Designing a nanobody against Campylobacter GrpE

The surface that this nanobody covers on the Campylobacter protein GrpE is a patch of beta strands and loops with a helix alongside, made up of both nonpolar and polar side chains. Every structure and binding outcome described here is a computed prediction, and none has been measured in the laboratory.

Target sequence: MSEDTNKNENVDNIPDNFDDNVSFTKLNEDVKDELALAKESLMRATADFENIKKRLEREKGEAVKFANESFARDLLPVIDALEIASNLQSGDDEIANKIKDGINLTIEQFKKCFEKYGIKEIRTDAEFNPEFHNAINYIESDEVESGKIAAVYQKGYLYNDRVLRPSMVVIAK

Starting nanobody: QVQLQESGGGLVQPGGSLRLSCAASGSISLFLAVGWYRQPPGKQREWVATIINDGKTLYADSVKGRFAISRDNAKNTVYLQMNDLKPEDTAVYYCNAFSESSESWGQGTQVTVSS

Modelled complex:
């Protein structure tokens, strides 16, 4: 960068009766020094602004991604209640069976909405994983290998790969 | 906290049947699962059967085909139908209910299978 040709600088803050030759040269040096400081300050402020902008963009992305987490968690009891109602025994009662059909359609719409918002049921067809499952009972079973999930007491859900609620499971021992 | 009360125990001959009832003070549909445990004389309490709130049933191998668990949501009651009873089924039978945050137990009912 070329040097700034304005080198006027104020020496010792002497406000009155400047020596015309020495004061003018010193004022030119003072202006150049102030310009250099201002340029450095501007470059520092620009760098700070870019760092703040990057941080805010990251924070915005995370806020948008997880905006619905609390609402989604509060909806889980609703789908739980629907699934319980859909599994009630109704025998040959035609009206009750039609109601259950409507409930099943509602559950399917709930699941589609869940998928759209990144809500997924936690898998329980594999090994127990304490990150995703809570073991709340242990049973003896010839049908399920020791250490595997024998039954699901309550479905768990993920929200964009975070655990909203773990699955409540029974482990074969 | 929901209160559980068992009933239906008694003395029965081998091969006989009993039906145990577990009455809840609140709605049984709010539990994740309701089940039966038993404690034979001098032994640790052991699991017998469970009914999950979706209607699925689970049984210990020693009682499969002989015992049936069911529920009546209108009466807030879970039943254990015990058929073909054997002397080794002699125990105190406990009702147990499981929610997200708590586990509740009844006081137990004695079942004695003796010739």
């Amino acid at each position: 960068m070329s040097e700034d040709t304005n080198k006027n600088e104020n020496v010792d803050n002497i406000p009155d009766n400047f020596d015309d030759n020495v004061s003018f040269t010193k004022l030119n040096e003072d202006v150049k020094d102030e310009l250099a400081l201002a340029k450095e300050s501007l470059m520092r402020a620009t760098a700070d602004f870019e760092n703040i902008k990057k941080r805010l963009e990251r924070e915005k992305g995370e806020a948008v991604k997880f905006a619905n987490e609390s609402f989604a968690r509060d909806l889980l009891p609703v789908i739980d209640a629907l699934e319980i109602a859909s599994n009630l025994q109704s025998g040959d009662d035609e009206i009750a069976n039609k109601i259950k059909d409507g409930i099943n359609l509602t559950i399917e719409q709930f699941k589609k909405c869940f998928e759209k918002y990144g809500i997924k049921e936690i898998r329980t067809d594999a090994e127990f994983n304490p990150e995703f499952h809570n073991a709340i009972n242990y049973i003896e079973s010839d049908e399920v290998e020791s250490g595997k999930i024998a039954a699901v007491y309550q479905k768990g859900y993920l929200y964009n790969d975070r655990v909203l609620r773990p699955s409540m499971v029974v482990i074969a021992k | 906290q929901v209160q559980l009360q068992e009933s239906g125990g008694g003395l029965v001959q081998p091969g006989g049947s009993l039906r145990l009832s577990c009455a809840a003070s609140g709605s049984i549909s709010l539990f994740l699962a309701v089940g039966w445990y038993r404690q034979p004389p001098g032994k640790q309490r052991e699991w017998v059967a469970t009914i999950i709130n979706d209607g699925k049933t689970l049984y210990a191998d020693s009682v499969k085909g002989r015992f049936a668990i069911s529920r009546d949501n209108a009466k807030n009651t879970v039943y254990l139908q015990m058929n073909d009873l054997k002397p080794e089924d002699t125990a105190v039978y406990y009702c147990n209910a499981f929610s997200e945050s708590s586990e509740s137990w009844g006081q137990g009912t004695q079942v004695t299978v003796s010739s």

Residues are numbered sequentially along each chain, not by an antibody scheme. Each round makes one or more substitutions in the running best, which at first is the starting nanobody.

Round 1. Binder Asn53, in CDR2, rests against Ile84 on the target helix. What does N53D do?

Result: The substitution is predicted to be very damaging, and the starting design stays. The variant cannot be placed reliably on the target, so there are no new contacts to read. Asp is about the size of Asn, which suggests that the trouble is a negative charge beside a nonpolar side chain.

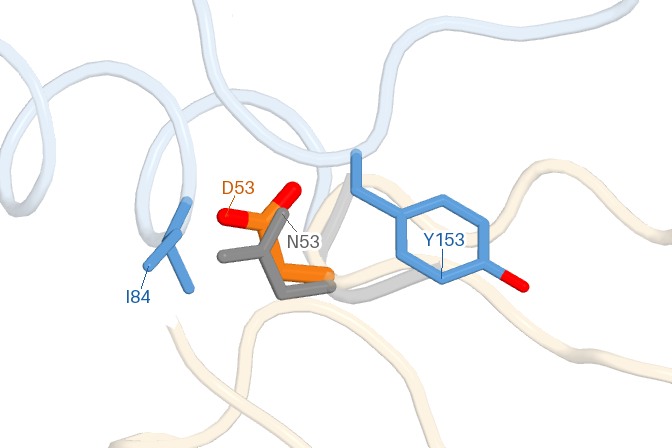
N53D, overlaid on the earlier design's pose, with the old side chain in gray, the new one in orange, and target Ile84 and Tyr153 in blue. Here and below, any dashes link polar atoms that lie close in one sampled model; the text goes by what most predictions agree on, which may be fewer bonds.

Round 2. Binder Thr50 and Ile52, both in CDR2, lie against Tyr153 on a target strand. How does the design fare with T50Y+I52W?

Result: It is a much poorer predicted binder and is set aside. No dependable pose emerges. Two large rings may overcrowd the space around target Tyr153, although neither substitution can be blamed alone.

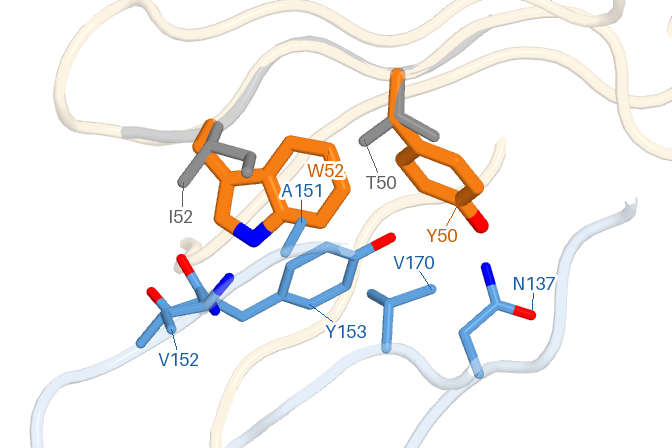
T50Y+I52W, overlaid on the earlier design's pose, with target Asn137, Ala151, Val152, Tyr153 and Val170.

Round 3. Binder Ser29, in CDR1, has no consistent contact with the target. What follows from S29L?

Result: This substitution is predicted to improve binding, and the variant becomes the running best. Leu29 brushes target Ile84 and Leu88, while binder Phe98 gains contact with target Tyr153. The longer, nonpolar side chain probably reaches a hydrophobic patch at the end of the helix that Ser cannot use.

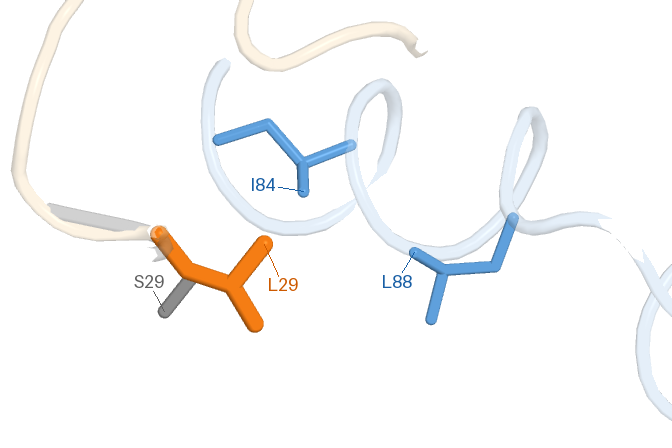
S29L with target Ile84 and Leu88.

Round 4. Binder Phe98, in CDR3, sits against target Asn137 and Tyr153. What is the effect of adding a hydroxyl with F98Y?

Result: Predicted binding is about the same, and the running best keeps Phe98. Tyr98 still meets target Tyr153 but no longer Asn137. The ring seems to do much the same job, with the hydroxyl finding no hydrogen-bond partner on the target.

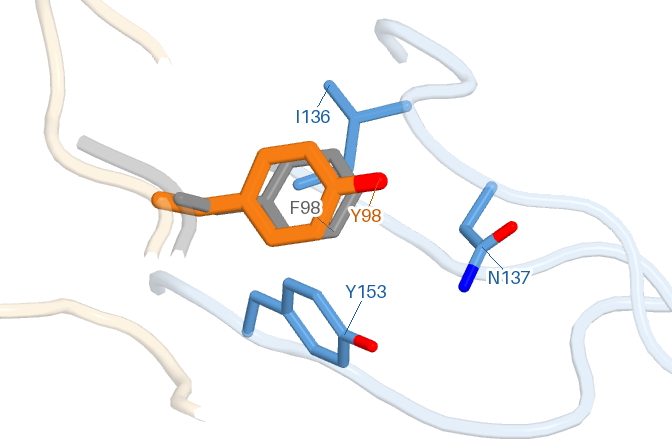
F98Y with target Ile136, Asn137 and Tyr153.

Round 5. Binder Leu32, in CDR1, touches target Tyr153, Gln154 and Met168, and binder Asn53 touches target Ile84. What happens with L32W+N53V?

Result: The pair is predicted to be advantageous, and both substitutions are carried forward. Trp32 keeps the partners of Leu and adds target Ile136, while Val53 stays on target Ile84. Binder Leu29 settles against target Leu88, but binder Thr50 leaves target Tyr153 and binder Glu100 loses its hydrogen bond to target Gln154. The broad indole may cover the strands more fully, and Val may suit a nonpolar neighbor better than Asn does, but this round cannot divide the credit.

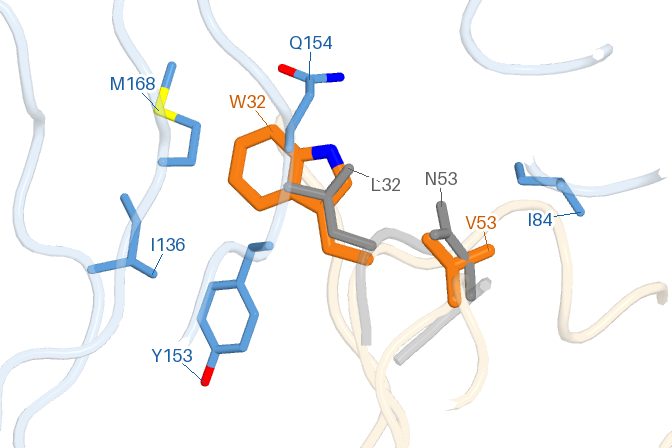
L32W+N53V with target Ile84, Ile136, Tyr153, Gln154 and Met168.

Round 6. Binder Ile52 leans on the ring of target Tyr153. How does I52T compare?

Result: It is predicted to impair binding severely, so Ile52 stays. The variant has no trustworthy placement on the target. Thr is branched like Ile but smaller and polar, so the likely cost is lost hydrophobic packing against target Tyr153.

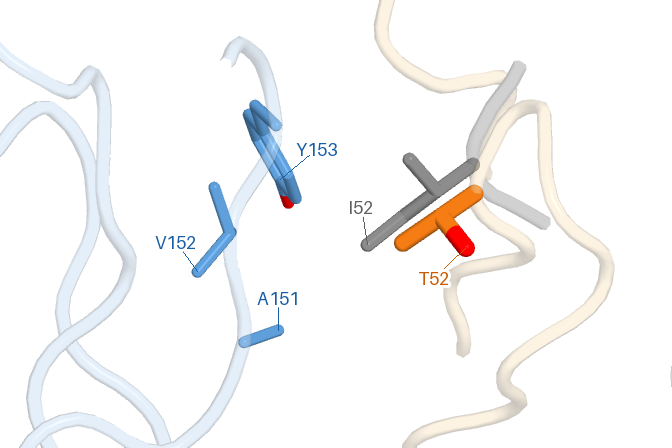
I52T with target Ala151, Val152 and Tyr153.

Round 7. Binder Ala33, in CDR1, contacts target Tyr153, and binder Leu58, in CDR2, contacts target Ala151. What comes of A33N+L58Y?

Result: The combination is predicted to be very harmful and is dropped. The nanobody takes a different pose, with Asn33 grazing target Ala47 and Asn51, and Tyr58 lying on target Met43. One or both of the larger side chains may not fit the original site, though their effects cannot be separated.

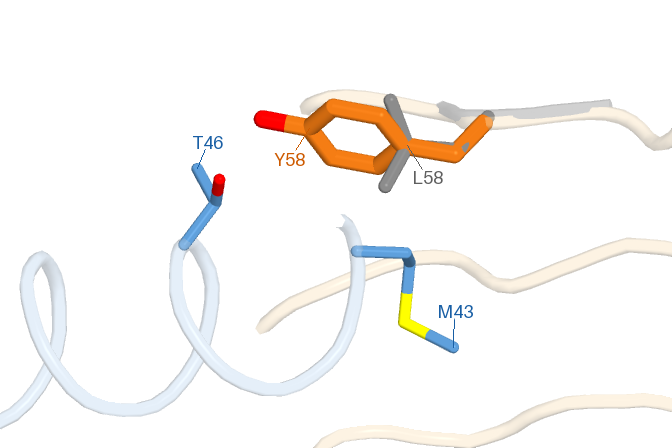
L58Y with target Met43 and Thr46, the earlier binder superimposed on the variant's pose.

Round 8. Binder Val53 sits on target Ile84. What does shortening it with V53A do?

Result: The variant is a poorer predicted binder, and Val53 is retained. Ala53 still touches target Ile84, but binder Leu29 no longer does. Binder Tyr37 gains a hydrogen bond to target Asn137 and binder Thr50 regains target Tyr153, without making up the difference. Val probably fills the space beside the helix more completely.

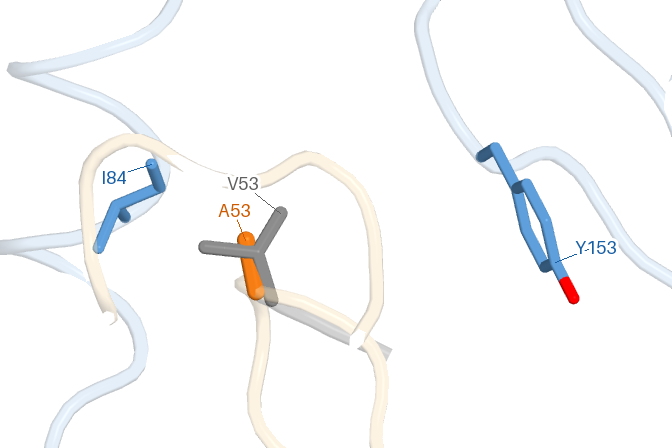
V53A with target Ile84 and Tyr153.

Round 9. In the running best, binder Thr50 makes no lasting contact with the target. How does T50Q turn out?

Result: The substitution is predicted to be helpful and joins the running best. Gln50 both lies against target Tyr153 and forms a hydrogen bond with it. Its longer, flexible side chain apparently brings a polar group to a partner that Thr reaches less well.

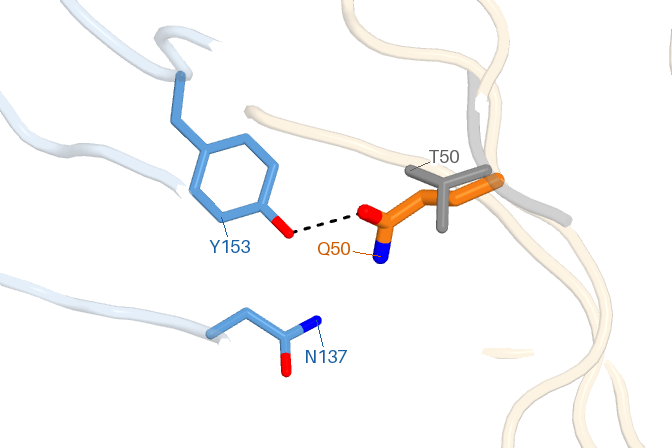
T50Q with target Asn137 and Tyr153.

Round 10. Binder Leu58 now covers target Ile139, Ala151 and Val170, a nonpolar cluster on the strands. What is the effect of L58P?

Result: Pro is predicted to be damaging here, so Leu58 remains. Pro58 holds only target Ile139. Binder Leu29 loses target Ile84 and Leu88, and binder Gln50 loses its hydrogen bond. In exchange, binder Ile52 meets target Ala151, binder Val53 meets target Tyr153, and binder Asp54 hydrogen-bonds to the backbone of target Val152. These scattered shifts suggest that the short, rigid residue covers less of the cluster and also alters how the nanobody sits.

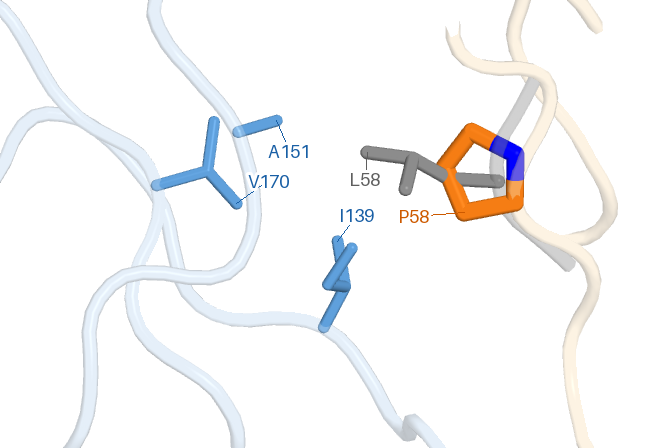
L58P with target Ile139, Ala151 and Val170.

Round 11. Binder Trp32 spans target Ile136, Tyr153, Gln154 and Met168, while binder Gln50 touches and hydrogen-bonds to target Tyr153. What happens when W32L+Q50T restores the starting residues?

Result: A far poorer predicted binder emerges, and the running best is unchanged. Leu32 reaches only target Gln154, and Thr50 touches target Tyr153 without a hydrogen bond. Binder Lys56 loses target Ala151 and binder Leu58 loses target Ile139, although binder Tyr37 bonds to target Asn137 and binder Asp61 moves clear of the like-charged target Glu140. The loss is larger than the gain in round 9, which suggests that Trp32 contributes alongside Gln50.

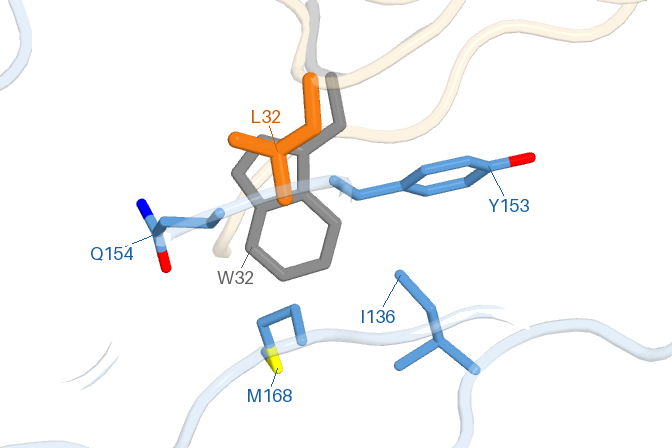
W32L with target Ile136, Tyr153, Gln154 and Met168.

Round 12. Binder Phe98 rests on target Tyr153. What does exchanging its ring for an aliphatic side chain with F98L do?

Result: The substitution is predicted to be tolerated, with no clear gain, so Phe98 is kept. Leu98 also rests on target Tyr153. Binder Lys56 trades its contact with target Ala151 for a hydrogen bond to the backbone of target Ala150, and binder Asp61 touches target Ser141 and bonds to the backbone of target Asp142. Since Phe, Tyr and Leu fare alike, an aromatic ring seems unnecessary here.

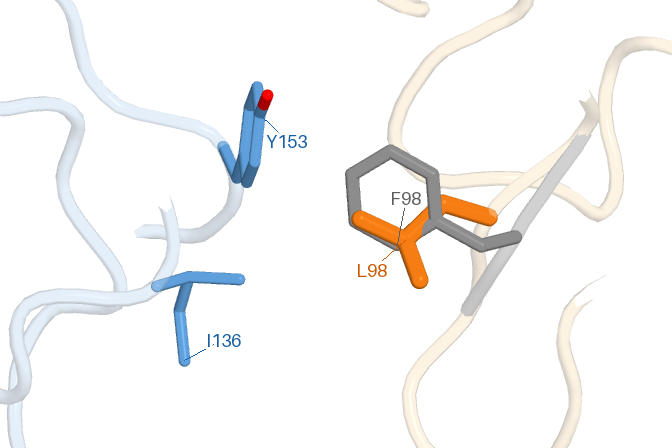
F98L with target Ile136 and Tyr153.

Round 13. Binder Leu29 nestles against target Ile84 and Leu88, and binder Lys56, in CDR2, lies on target Ala151. How does L29F+K56Q fare?

Result: The pair is predicted to impair binding greatly, and neither is kept. The pose changes, leaving Phe29 without a regular partner and Gln56 only skimming target Thr46. Either the fit at the helix or the contact with the strand could be upset, and this round alone cannot say which.

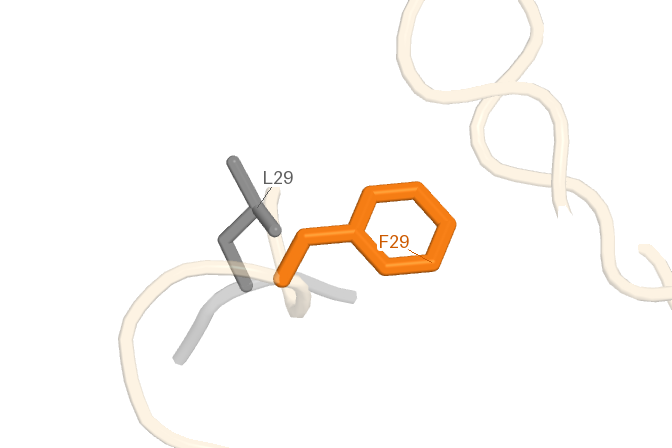
L29F, the earlier binder superimposed on the variant's pose, with no target residue near enough to draw.

Round 14. With binder Leu29 again starting against target Ile84 and Leu88, what does L29F do by itself?

Result: Even alone it is predicted to be very harmful, and Leu29 stays. Again the pose differs and Phe29 finds no stable contact. This substitution is enough to account for round 13, leaving the effect of K56Q unknown. Taken with round 3, it suggests that the patch favors a nonpolar side chain but cannot accommodate a rigid ring.

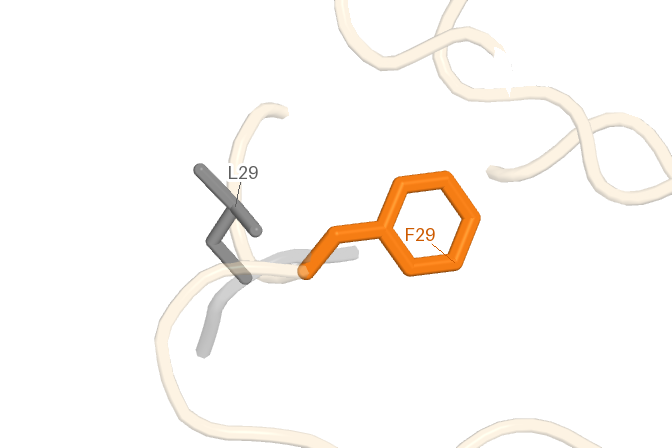
L29F alone, the earlier binder superimposed on the variant's pose, with no target residue within drawing range.

Round 15. Binder Asp54, in CDR2, makes only glancing contact with target Asn87 and Val152. What follows from D54M?

Result: The variant is a better predicted binder and becomes the running best. Met54 lies along target Glu83, Ile84 and Asn87, and binder Lys56 gains a hydrogen bond to the backbone of target Ala150. Met probably helps by laying a flexible, nonpolar chain on the helix, and perhaps also by removing a negative charge near target Glu83.

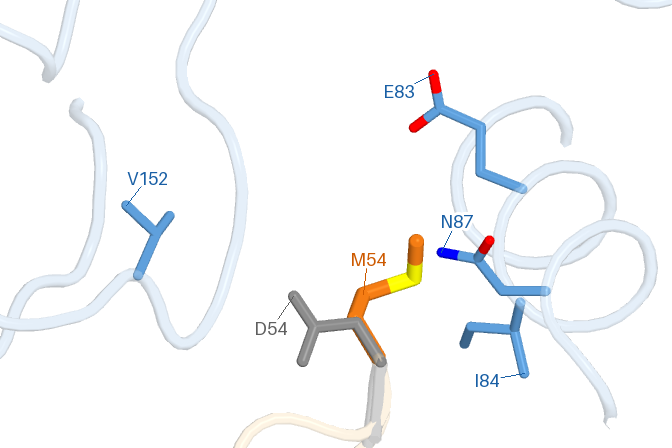
D54M with target Glu83, Ile84, Asn87 and Val152.

The best design overall carries S29L+L32W+T50Q+N53V+D54M. It is a far better predicted binder than the starting nanobody, and its interface is modelled with confidence.

Final nanobody: QVQLQESGGGLVQPGGSLRLSCAASGSILLFWAVGWYRQPPGKQREWVAQIIVMGKTLYADSVKGRFAISRDNAKNTVYLQMNDLKPEDTAVYYCNAFSESSESWGQGTQVTVSS

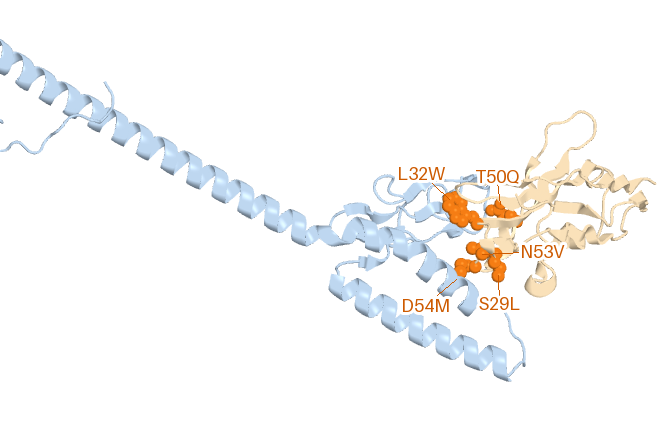
The whole final complex, with the target in pale blue, the binder in pale orange and the side chains that differ from the start as orange spheres.

On the strands, the predictions favor a binder that closely surrounds target Tyr153, using binder Trp32, Ala33, Gln50, Ile52 and Phe98. Position 50 does best with the reach and hydrogen bonding of Gln, position 52 with the nonpolar Ile, and position 98 accepts Phe, Tyr or Leu. A broad ring at 32 appears useful, though it is never changed alone. Nearby, binder Leu58 covers target Ala151 and Val170, and binder Lys56 bonds to the target backbone. From the framework, binder Trp47 lies on target Ile139 and binder Lys64 forms a salt bridge with target Asp142.

On the helix, the predictions favor medium-sized nonpolar side chains around target Ile84: Leu at binder position 29, Val at 53 and Met at 54. They disfavor Phe at 29, Thr at 52, Asp or Ala at 53 and Pro at 58, as well as the bulkier pairs T50Y+I52W and A33N+L58Y. Overall, they favor side chains that reach the exposed nonpolar surface without crowding it, together with a hydrogen bond to target Tyr153.